Designing a Minibinder for a Bacterial Protein Tyrosine Phosphatase

A tyrosine stood out from a loop of our target, a bacterial protein tyrosine phosphatase, offering both a ring to lean on and a hydroxyl for hydrogen bonding. Against it lay a minibinder of 76 residues. Every structure here was predicted, and every change in binding came from a computer model's assessment of those structures, with nothing measured.

The target sequence: MCFRYLYKFKRLISFQGDMEAIKVLFICMGNICRSPTAHGVFREMVKAKGFQHSIHVDSAGTHAYHIGKSPDPRSVQAAHERGIDLHDLKARQLDDYDFEEFDYLLVADKDNYYLTLESCPKEHRHKIKFILDFATRTSLKEVPDPYYGQGNGFERVLDLIEDACEGLMLELEEKLTR

The starting binder: MRLRTEFDVDNFANSPEQINRLRRHFHHYRWAYLDEGGSEEGFYDAFIRHMSRLTGQSEDTIKYHYSVFKKEFPDV

Computed backbone of the complex, before any changes:
Amino acid sequence: MCFRYLYKFKRLISFQGDMEAIKVLFICMGNICRSPTAHGVFREMVKAKGFQHSIHVDSAGTHAYHIGKSPDPRSVQAAHERGIDLHDLKARQLDDYDFEEFDYLLVADKDNYYLTLESCPKEHRHKIKFILDFATRTSLKEVPDPYYGQGNGFERVLDLIEDACEGLMLELEEKLTR
Amino acid sequence: MRLRTEFDVDNFANSPEQINRLRRHFHHYRWAYLDEGGSEEGFYDAFIRHMSRLTGQSEDTIKYHYSVFKKEFPDV
């Protein structure tokens, strides 16, 4: 009880400047490839458009394999080549606080979707969407796992994520300027 | 908290989705295990125990499904 209350209080303090912000959480399996890439891309886009005080971005994994670890070096390198810094990101696991706190729970693939859905209280399930639901240049529904892909798998993931983040940014801009 | 429904125990070996899901768990576990100083010699037993705890299935059941997975992906 005490530690959980302190954890929730600490998270509230860390979001103090974003109390009225739209909150976006990117979710994949390990929080080391797809979701930190989306996190970094969207965070930079939000900053470039001047919405850093109105949109809060985070990422998490459905599983605990890599808690505390940096993103996959291949994801870091691919993002770096586009001017996107992932070095400050550390993997964490999705928890019950996230379902209440975030407005958008954006999953990379079908497995992420069902695991998030199983853990998510019914009143918050409407927040769960696929990252690629916001993409405009592809009919793909899922961000592929780059680990098993050909040599350009990380570049393809990055292309798909940039498309989706552009679409998401447009939607959020409309909500914030109404 | 994660529910134990991630793997369908009745269709584990007969589902391409279940085998690919096991492959993803194998990769993530193996990376973390070796990164934390685990030995190659101890990996199999450690992975079987991990998946047994994760799924709630017996180690013998996991060993069977591992053998099916390994047959499909012998290079992992």

That tyrosine was target Tyr65, and the binder surrounded it with His25, His28 and Tyr29 from its first helix and His50 from its second. The first helix also reached target Met29, Lys69, Asp111, Tyr147 and Tyr148, while the binder's N-terminal loop lay near target His63, Leu115 and Glu118. Each design was made from the best one so far, the incumbent, and compared with it. Mutations were always in the binder, and the partners they touched belonged to the target.

1. We began with Arg2 to Tyr, Thr5 to Asp and Glu6 to His in the loop, plus Arg24 to Asn in the first helix. Arg2 had grazed Ser119, Thr5 had hydrogen-bonded to Glu118, and Glu6 had met His63 and Leu115. Arg24 had lain against Met29 and Tyr148 and paired with Asp111. Predicted affinity was far higher, and this became the incumbent. Tyr2 bonded to the Thr62 backbone and nestled among His63, Leu115 and Glu118. Asp5 bonded to His63 and Asn24 to Tyr148, while His6 had no lasting partner. Binder Leu3 gained a backbone hydrogen bond to Glu118, and binder Arg4 a salt bridge to Asp111. A better seated loop probably helped, though no single mutation could be credited.

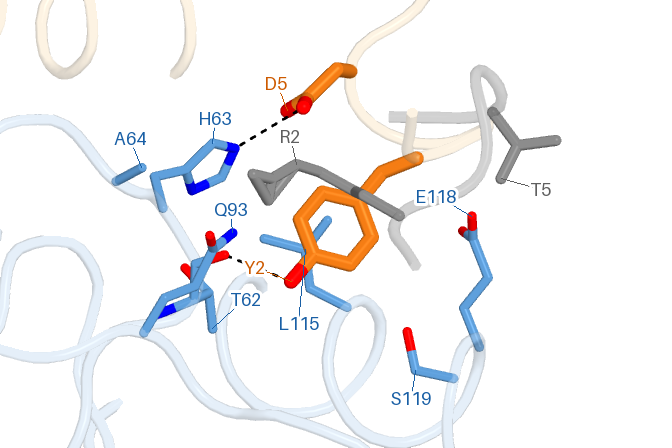
Arg2 to Tyr and Thr5 to Asp near target Thr62, His63, Leu115 and Glu118, with old side chains gray, new ones orange and target residues blue. The close-ups each come from a single predicted structure, whose polar contacts are dashed; some don't hold up in repeat predictions, and the text doesn't count them.

2. Asn24 to Asp and Asp35 to Glu both fell in the first helix, where Asn24 had touched Met29 and Tyr148 and Asp35 had paired with Lys69. Predicted affinity came out far lower. The model could not place this binder reliably, so I could only suspect that a new negative charge near target Asp111 and Asp145 was unwelcome.

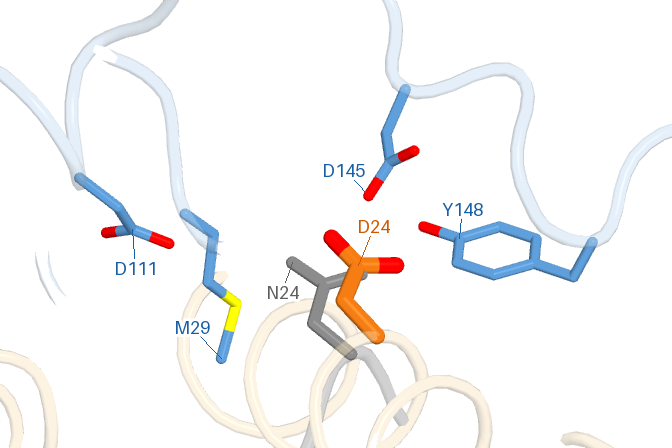
Asn24 to Asp, overlaid on the incumbent's pose, with target Met29, Asp111, Asp145 and Tyr148.

3. This design combined Asp5 to His, His27 to Asn, Trp31 to Tyr and Met51 to Tyr. Asp5 had bonded to His63. On the first helix, His27 had rested on Tyr147 and Tyr148, and Trp31 had covered His66, Asp72, Pro73 and Tyr147. Met51, on the second, had brushed Tyr65. The result was much lower predicted affinity, with no dependable pose. Smaller side chains at 27 and 31 may have given up useful packing around Tyr147.

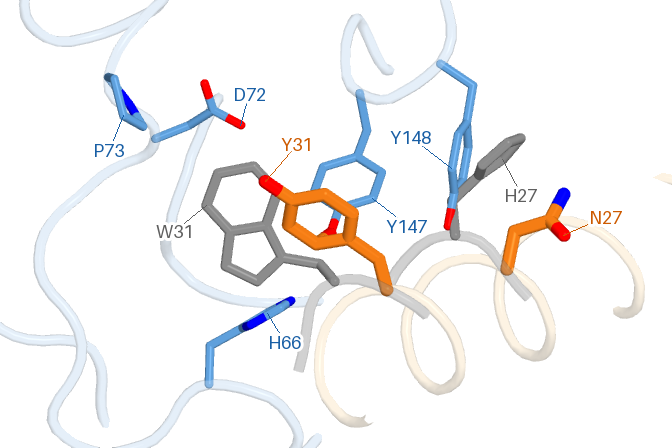
Trp31 to Tyr and His27 to Asn beside target His66, Asp72, Pro73, Tyr147 and Tyr148.

4. Leu3 to Ser came with His28 to Phe. Leu3 had met Glu118 through packing and a backbone hydrogen bond, while His28 had sat among Met29, Ile32, Tyr65 and His66, bonding to His66. Predicted affinity was far lower, and the binder's position became uncertain. Phenylalanine lacks the ring nitrogens with which histidine makes hydrogen bonds, a plausible cost, although the serine could also have been responsible.

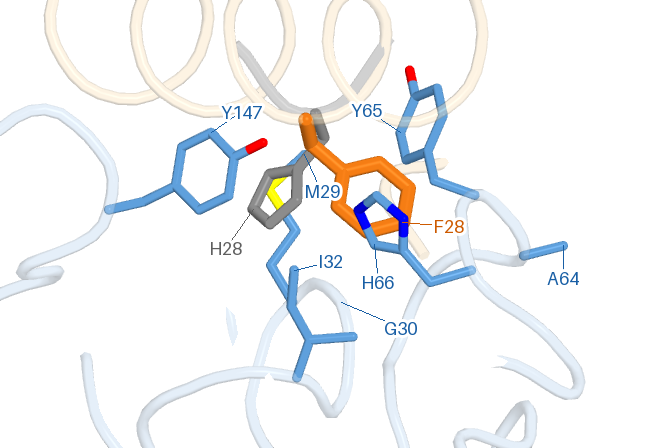
His28 to Phe, overlaid on the incumbent's pose, among target Met29, Ile32, Tyr65 and His66.

5. Leu3 to Ser returned alongside Asp35 to Ser, changing the residues that had lain against Glu118 and paired with Lys69. This design had much lower predicted affinity and no trustworthy placement. Serine offers neither leucine's greasy surface nor aspartate's charge, and either loss might have mattered.

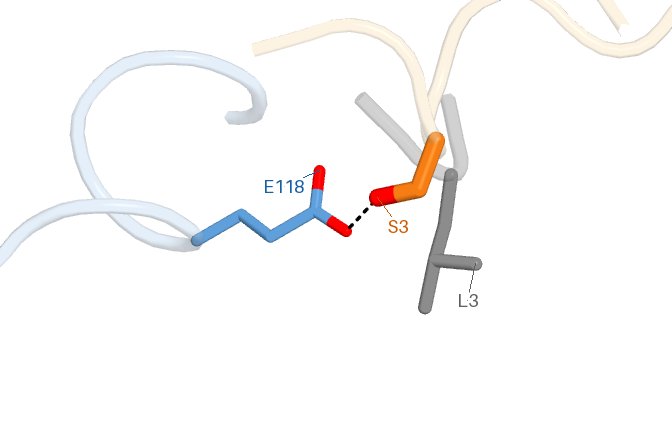
Leu3 to Ser beside target Glu118.

6. Tyr2 to Trp and Leu3 to Phe in the loop joined Arg21 to Lys and Ala32 to Ser in the first helix. The loop pair had covered Thr62, His63, Leu115 and Glu118, Arg21 had leaned on Asp111, and Ala32 had skimmed Tyr65, His66 and Lys69. Predicted affinity fell far below the incumbent's. No clear pose emerged, but the larger rings perhaps kept the loop from settling.

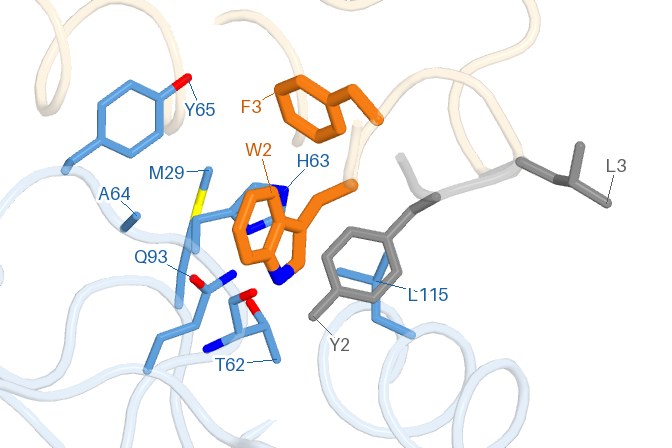
Tyr2 to Trp and Leu3 to Phe, overlaid on the incumbent's pose, near target Thr62, His63, Tyr65 and Leu115.

7. Leu3 to Met was made alone, at the loop position beside Glu118. Predicted affinity was essentially unchanged, and the incumbent kept its leucine. Methionine preserved both the packing and the backbone hydrogen bond, although binder Arg4 lost its packing against Asp111. Another flexible hydrophobic side chain could apparently do the same job.

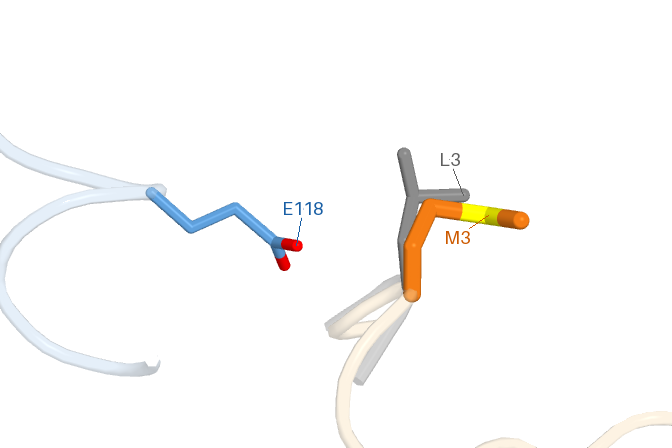
Leu3 to Met beside target Glu118.

8. Arg23 to Trp and Tyr29 to Leu altered first-helix residues that had rested on target Tyr148 and Tyr65, respectively. Far lower predicted affinity followed, and the model found no convincing arrangement. Removing a ring beside Tyr65 or adding a bulky one beside Tyr148 could each have been to blame.

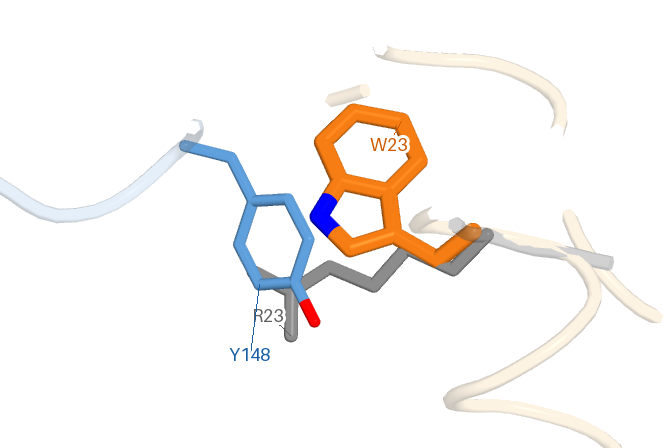
Arg23 to Trp, overlaid on the incumbent's pose, beside target Tyr148.

9. Glu17 to Asp, in the first helix, was paired with His65 to Met, in the third. Glu17 had sat near the like charge of Asp111, and binder His65 had made no lasting contact. Predicted affinity was higher, and both mutations were carried forward. Asp17 formed a salt bridge with Lys110, while Met65 stayed off the interface. The shorter acid probably exchanged a repulsion for an attraction, though its effect was not separated from the methionine's.

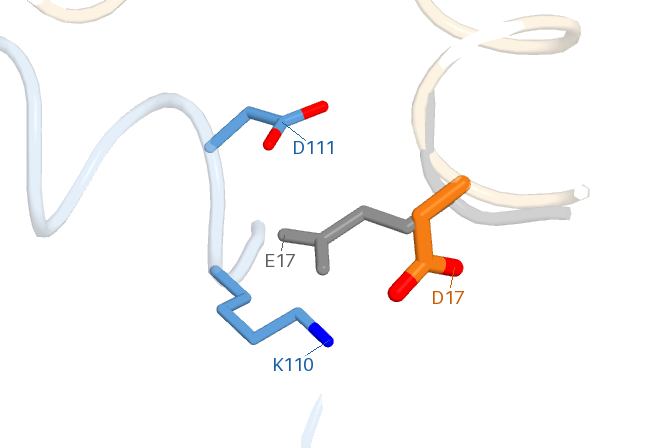
Glu17 to Asp near target Lys110 and Asp111.

10. Arg23 to Glu and His28 to Asn changed a neighbor of Tyr148 and the histidine lodged among Met29, Ile32, Tyr65 and His66. Predicted affinity was much lower. Glu23 still touched Tyr148, and Asn28 still touched Tyr65 and bonded to His66, but it no longer reached Met29 or Ile32. Binder Tyr2 also let go of Glu118, and Arg4 lost its salt bridge. Together with design 4, this suggested that position 28 needed both packing and polarity, although neither design isolated it.

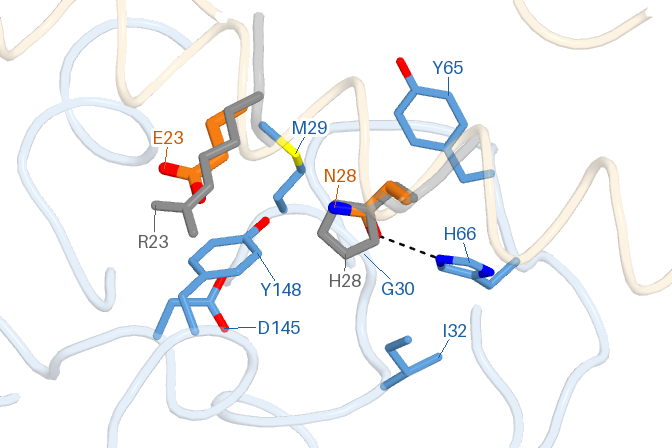
His28 to Asn and Arg23 to Glu with target Met29, Ile32, Tyr65, His66 and Tyr148.

11. Here the mutations were Leu3 to Gln and, along the first helix, Arg21 to His, His25 to Leu and Glu36 to His. Leu3 had held Glu118, Arg21 had touched Asp111, and Glu36 had paired with Lys69. His25 had fitted against Met29, His63 and Tyr65, bonding to the tyrosine. The set gave far lower predicted affinity. His21 gained a hydrogen bond to Asp111, but Leu25 kept only the packing, and His36 scarcely reached Lys69. The loop shifted too: Gln3 moved to Leu115, Tyr2 left Thr62 and His63, and binder Met1 and His6 found partners. The new contacts seemingly did not repay the lost ones.

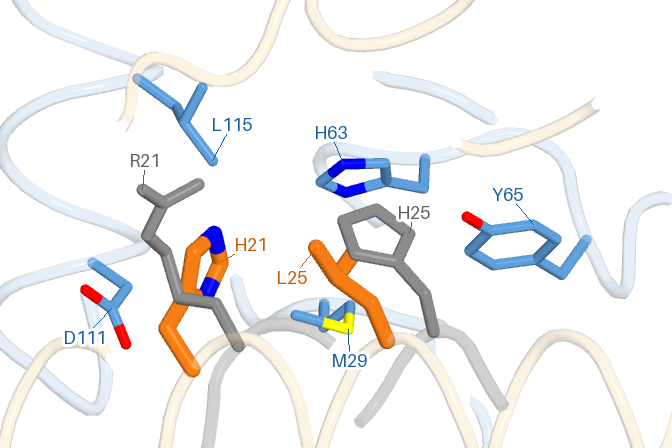
His25 to Leu and Arg21 to His with target Met29, His63, Tyr65 and Asp111.

12. His50 to Val changed only the second-helix residue that had pressed against Tyr65 and hydrogen-bonded to it. Predicted affinity was far lower. Valine, short and nonpolar, made no lasting target contact. The loop also rearranged, with Tyr2 leaving Thr62 and His63 as binder Met1 and Leu3 picked up other contacts. The cost belonged to a single mutation this time, and I inferred that the histidine's hold on Tyr65 helped position the whole binder.

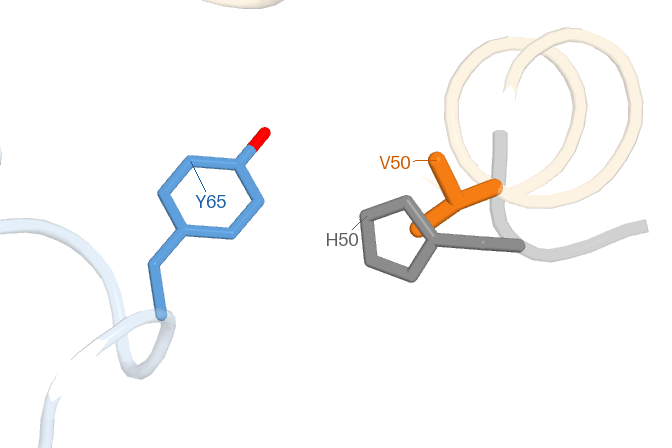
His50 to Val beside target Tyr65.

13. Arg4 to His, Tyr29 to Lys, Ala32 to Val and Met51 to Arg came together. In the loop, Arg4 had paired with Asp111, lain along Tyr114 and Leu115, and made a backbone hydrogen bond to Glu118. Tyr29 had rested on Tyr65, which Ala32 and Met51 only grazed. Predicted affinity ended up much lower. With no reliable pose, contacts could not explain it, though new positive charges around Tyr65 may have disturbed the packing there.

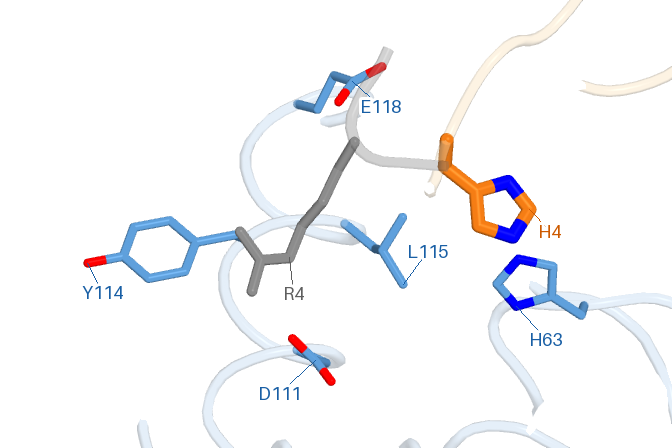
Arg4 to His, overlaid on the incumbent's pose, with target Asp111, Tyr114, Leu115 and Glu118.

14. Arg4 to Tyr, by itself, replaced the arginine that had bridged to Asp111 and lain across Tyr114 and Leu115. Predicted affinity came out higher, making this the incumbent. Tyr4 kept that packing and the backbone bond to Glu118, and it both hydrogen-bonded to Asp111 and rested against it. The salt bridge was therefore dispensable. A rigid ring with a polar tip probably suited this partly hydrophobic patch better than a flexible, charged chain.

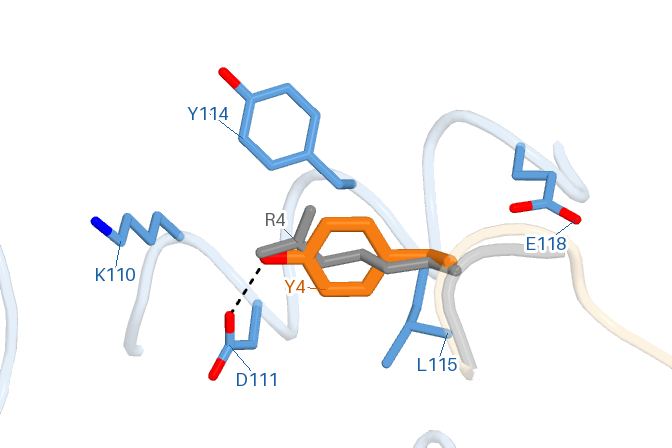
Arg4 to Tyr with target Lys110, Asp111, Tyr114, Leu115 and Glu118.

15. The first helix received His25 to Phe, His27 to Phe, His28 to Val and Ala32 to Thr. His25 and His28 had flanked Met29 and bonded to Tyr65 and His66, respectively. His27 had touched Tyr147 and Tyr148, and Ala32 had brushed Tyr65 and His66. Predicted affinity was far lower, and the complex could not be modelled with confidence. Nonpolar replacements could not supply the histidines' hydrogen bonds, which likely contributed.

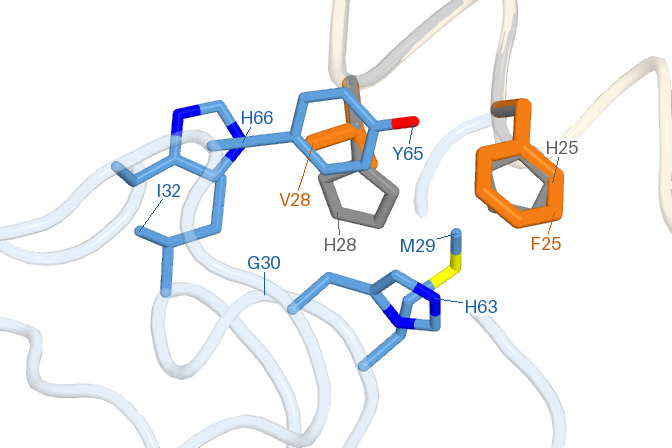
His28 to Val and His25 to Phe, overlaid on the incumbent's pose, among target Met29, Ile32, His63, Tyr65 and His66.

16. Leu3 to Tyr and Tyr4 to His accompanied Arg23 to Met and Ala32 to Ser. The loop pair had engaged Asp111, Tyr114, Leu115 and Glu118, Arg23 had touched Tyr148, and Ala32 had skimmed Tyr65 and His66. The model returned much lower predicted affinity. Yet His4 and Met23 kept their predecessors' contacts, and Ser32 added a hydrogen bond to the Tyr65 backbone. Tyr3 retained its backbone bond to Glu118 and lost only the packing, so the contacts did little to explain so large a drop.

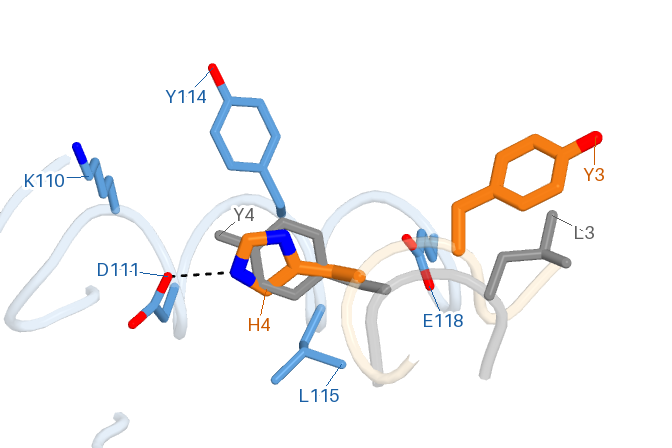
Tyr4 to His and Leu3 to Tyr with target Asp111, Tyr114, Leu115 and Glu118.

17. Arg21 to Asn and Phe26 to Val both lay in the first helix, where Arg21 had leaned on Asp111 and Phe26 had no regular target partner. Predicted affinity was far lower. Asn21 still touched Asp111 and Val26 remained off the interface, but the loop moved. Tyr2 left Leu115 and Glu118, Leu3 lost its backbone bond, and binder Met1 reached Leu94, Asp95 and Phe99. Phe26 may have supported the binder's own fold, although the shorter residue at 21 could also have mattered.

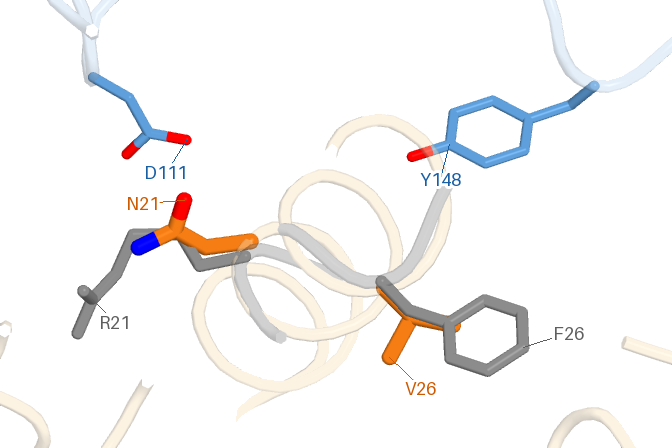
Arg21 to Asn and Phe26 to Val with target Asp111 and Tyr148.

18. Glu36 to Trp replaced a first-helix acid that had shared Lys69 with binder Asp35. Predicted affinity was lower, so the glutamate stayed. Trp36 found no lasting partner, and binder His28 lost its packing against His66. The salt bridge apparently contributed even with another acid next door.

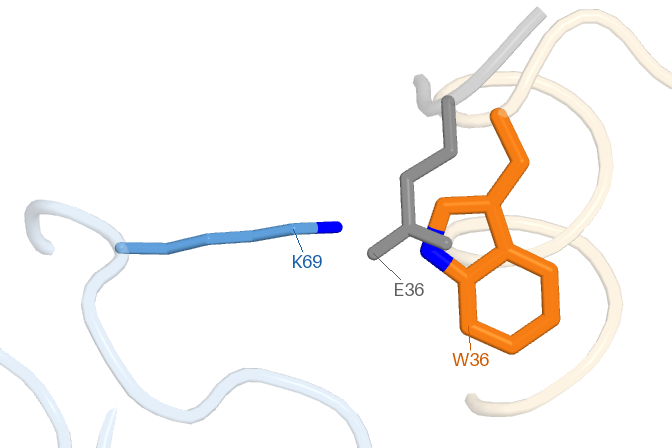
Glu36 to Trp near target Lys69.

The best overall was design 14, with far higher predicted affinity than the start and a confidently modelled interface. It carried Arg2 to Tyr, Thr5 to Asp, Glu6 to His and Arg24 to Asn from design 1, Glu17 to Asp and His65 to Met from design 9, and its own Arg4 to Tyr.

Its sequence: MYLYDHFDVDNFANSPDQINRLRNHFHHYRWAYLDEGGSEEGFYDAFIRHMSRLTGQSEDTIKYMYSVFKKEFPDV

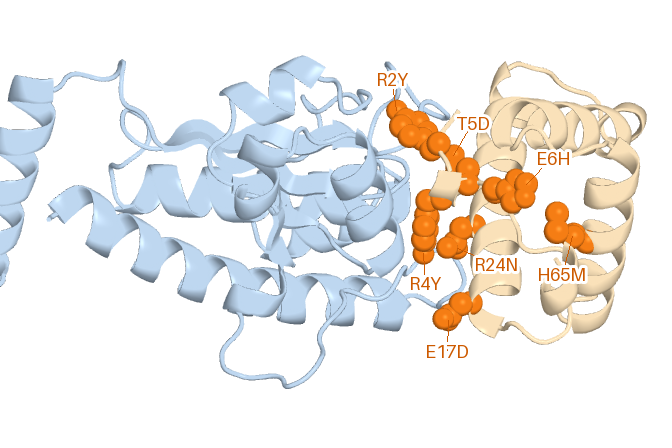
The whole final complex, with the target pale blue, the binder pale orange and side chains that differ from the start as orange spheres.

So what did this target want? At the center, the predictions favored side chains that could both pack and hydrogen-bond: binder His25 and His50 at target Tyr65, and binder His28 between target Met29, Ile32 and His66. The evidence was cleanest for His50, the only one of them changed alone. Around them, the best design kept rings at binder positions 27, 29 and 31, against target Tyr65, Pro73, Tyr147 and Tyr148.

In the binder's loop, the predictions favored tyrosines at 2 and 4 near target Leu115, leucine or methionine at 3 beside target Glu118, and aspartate at 5 facing target His63, with the gain isolated only for Tyr4. Along the first helix, they favored a short acid at 17 for target Lys110, a neutral asparagine at 24 beside target Met29, and acids at 35 and 36 for target Lys69. They argued against making the central histidines purely hydrophobic or giving up an acid beside Lys69, and more tentatively against polar or aromatic residues at binder position 3 and against shrinking binder Phe26.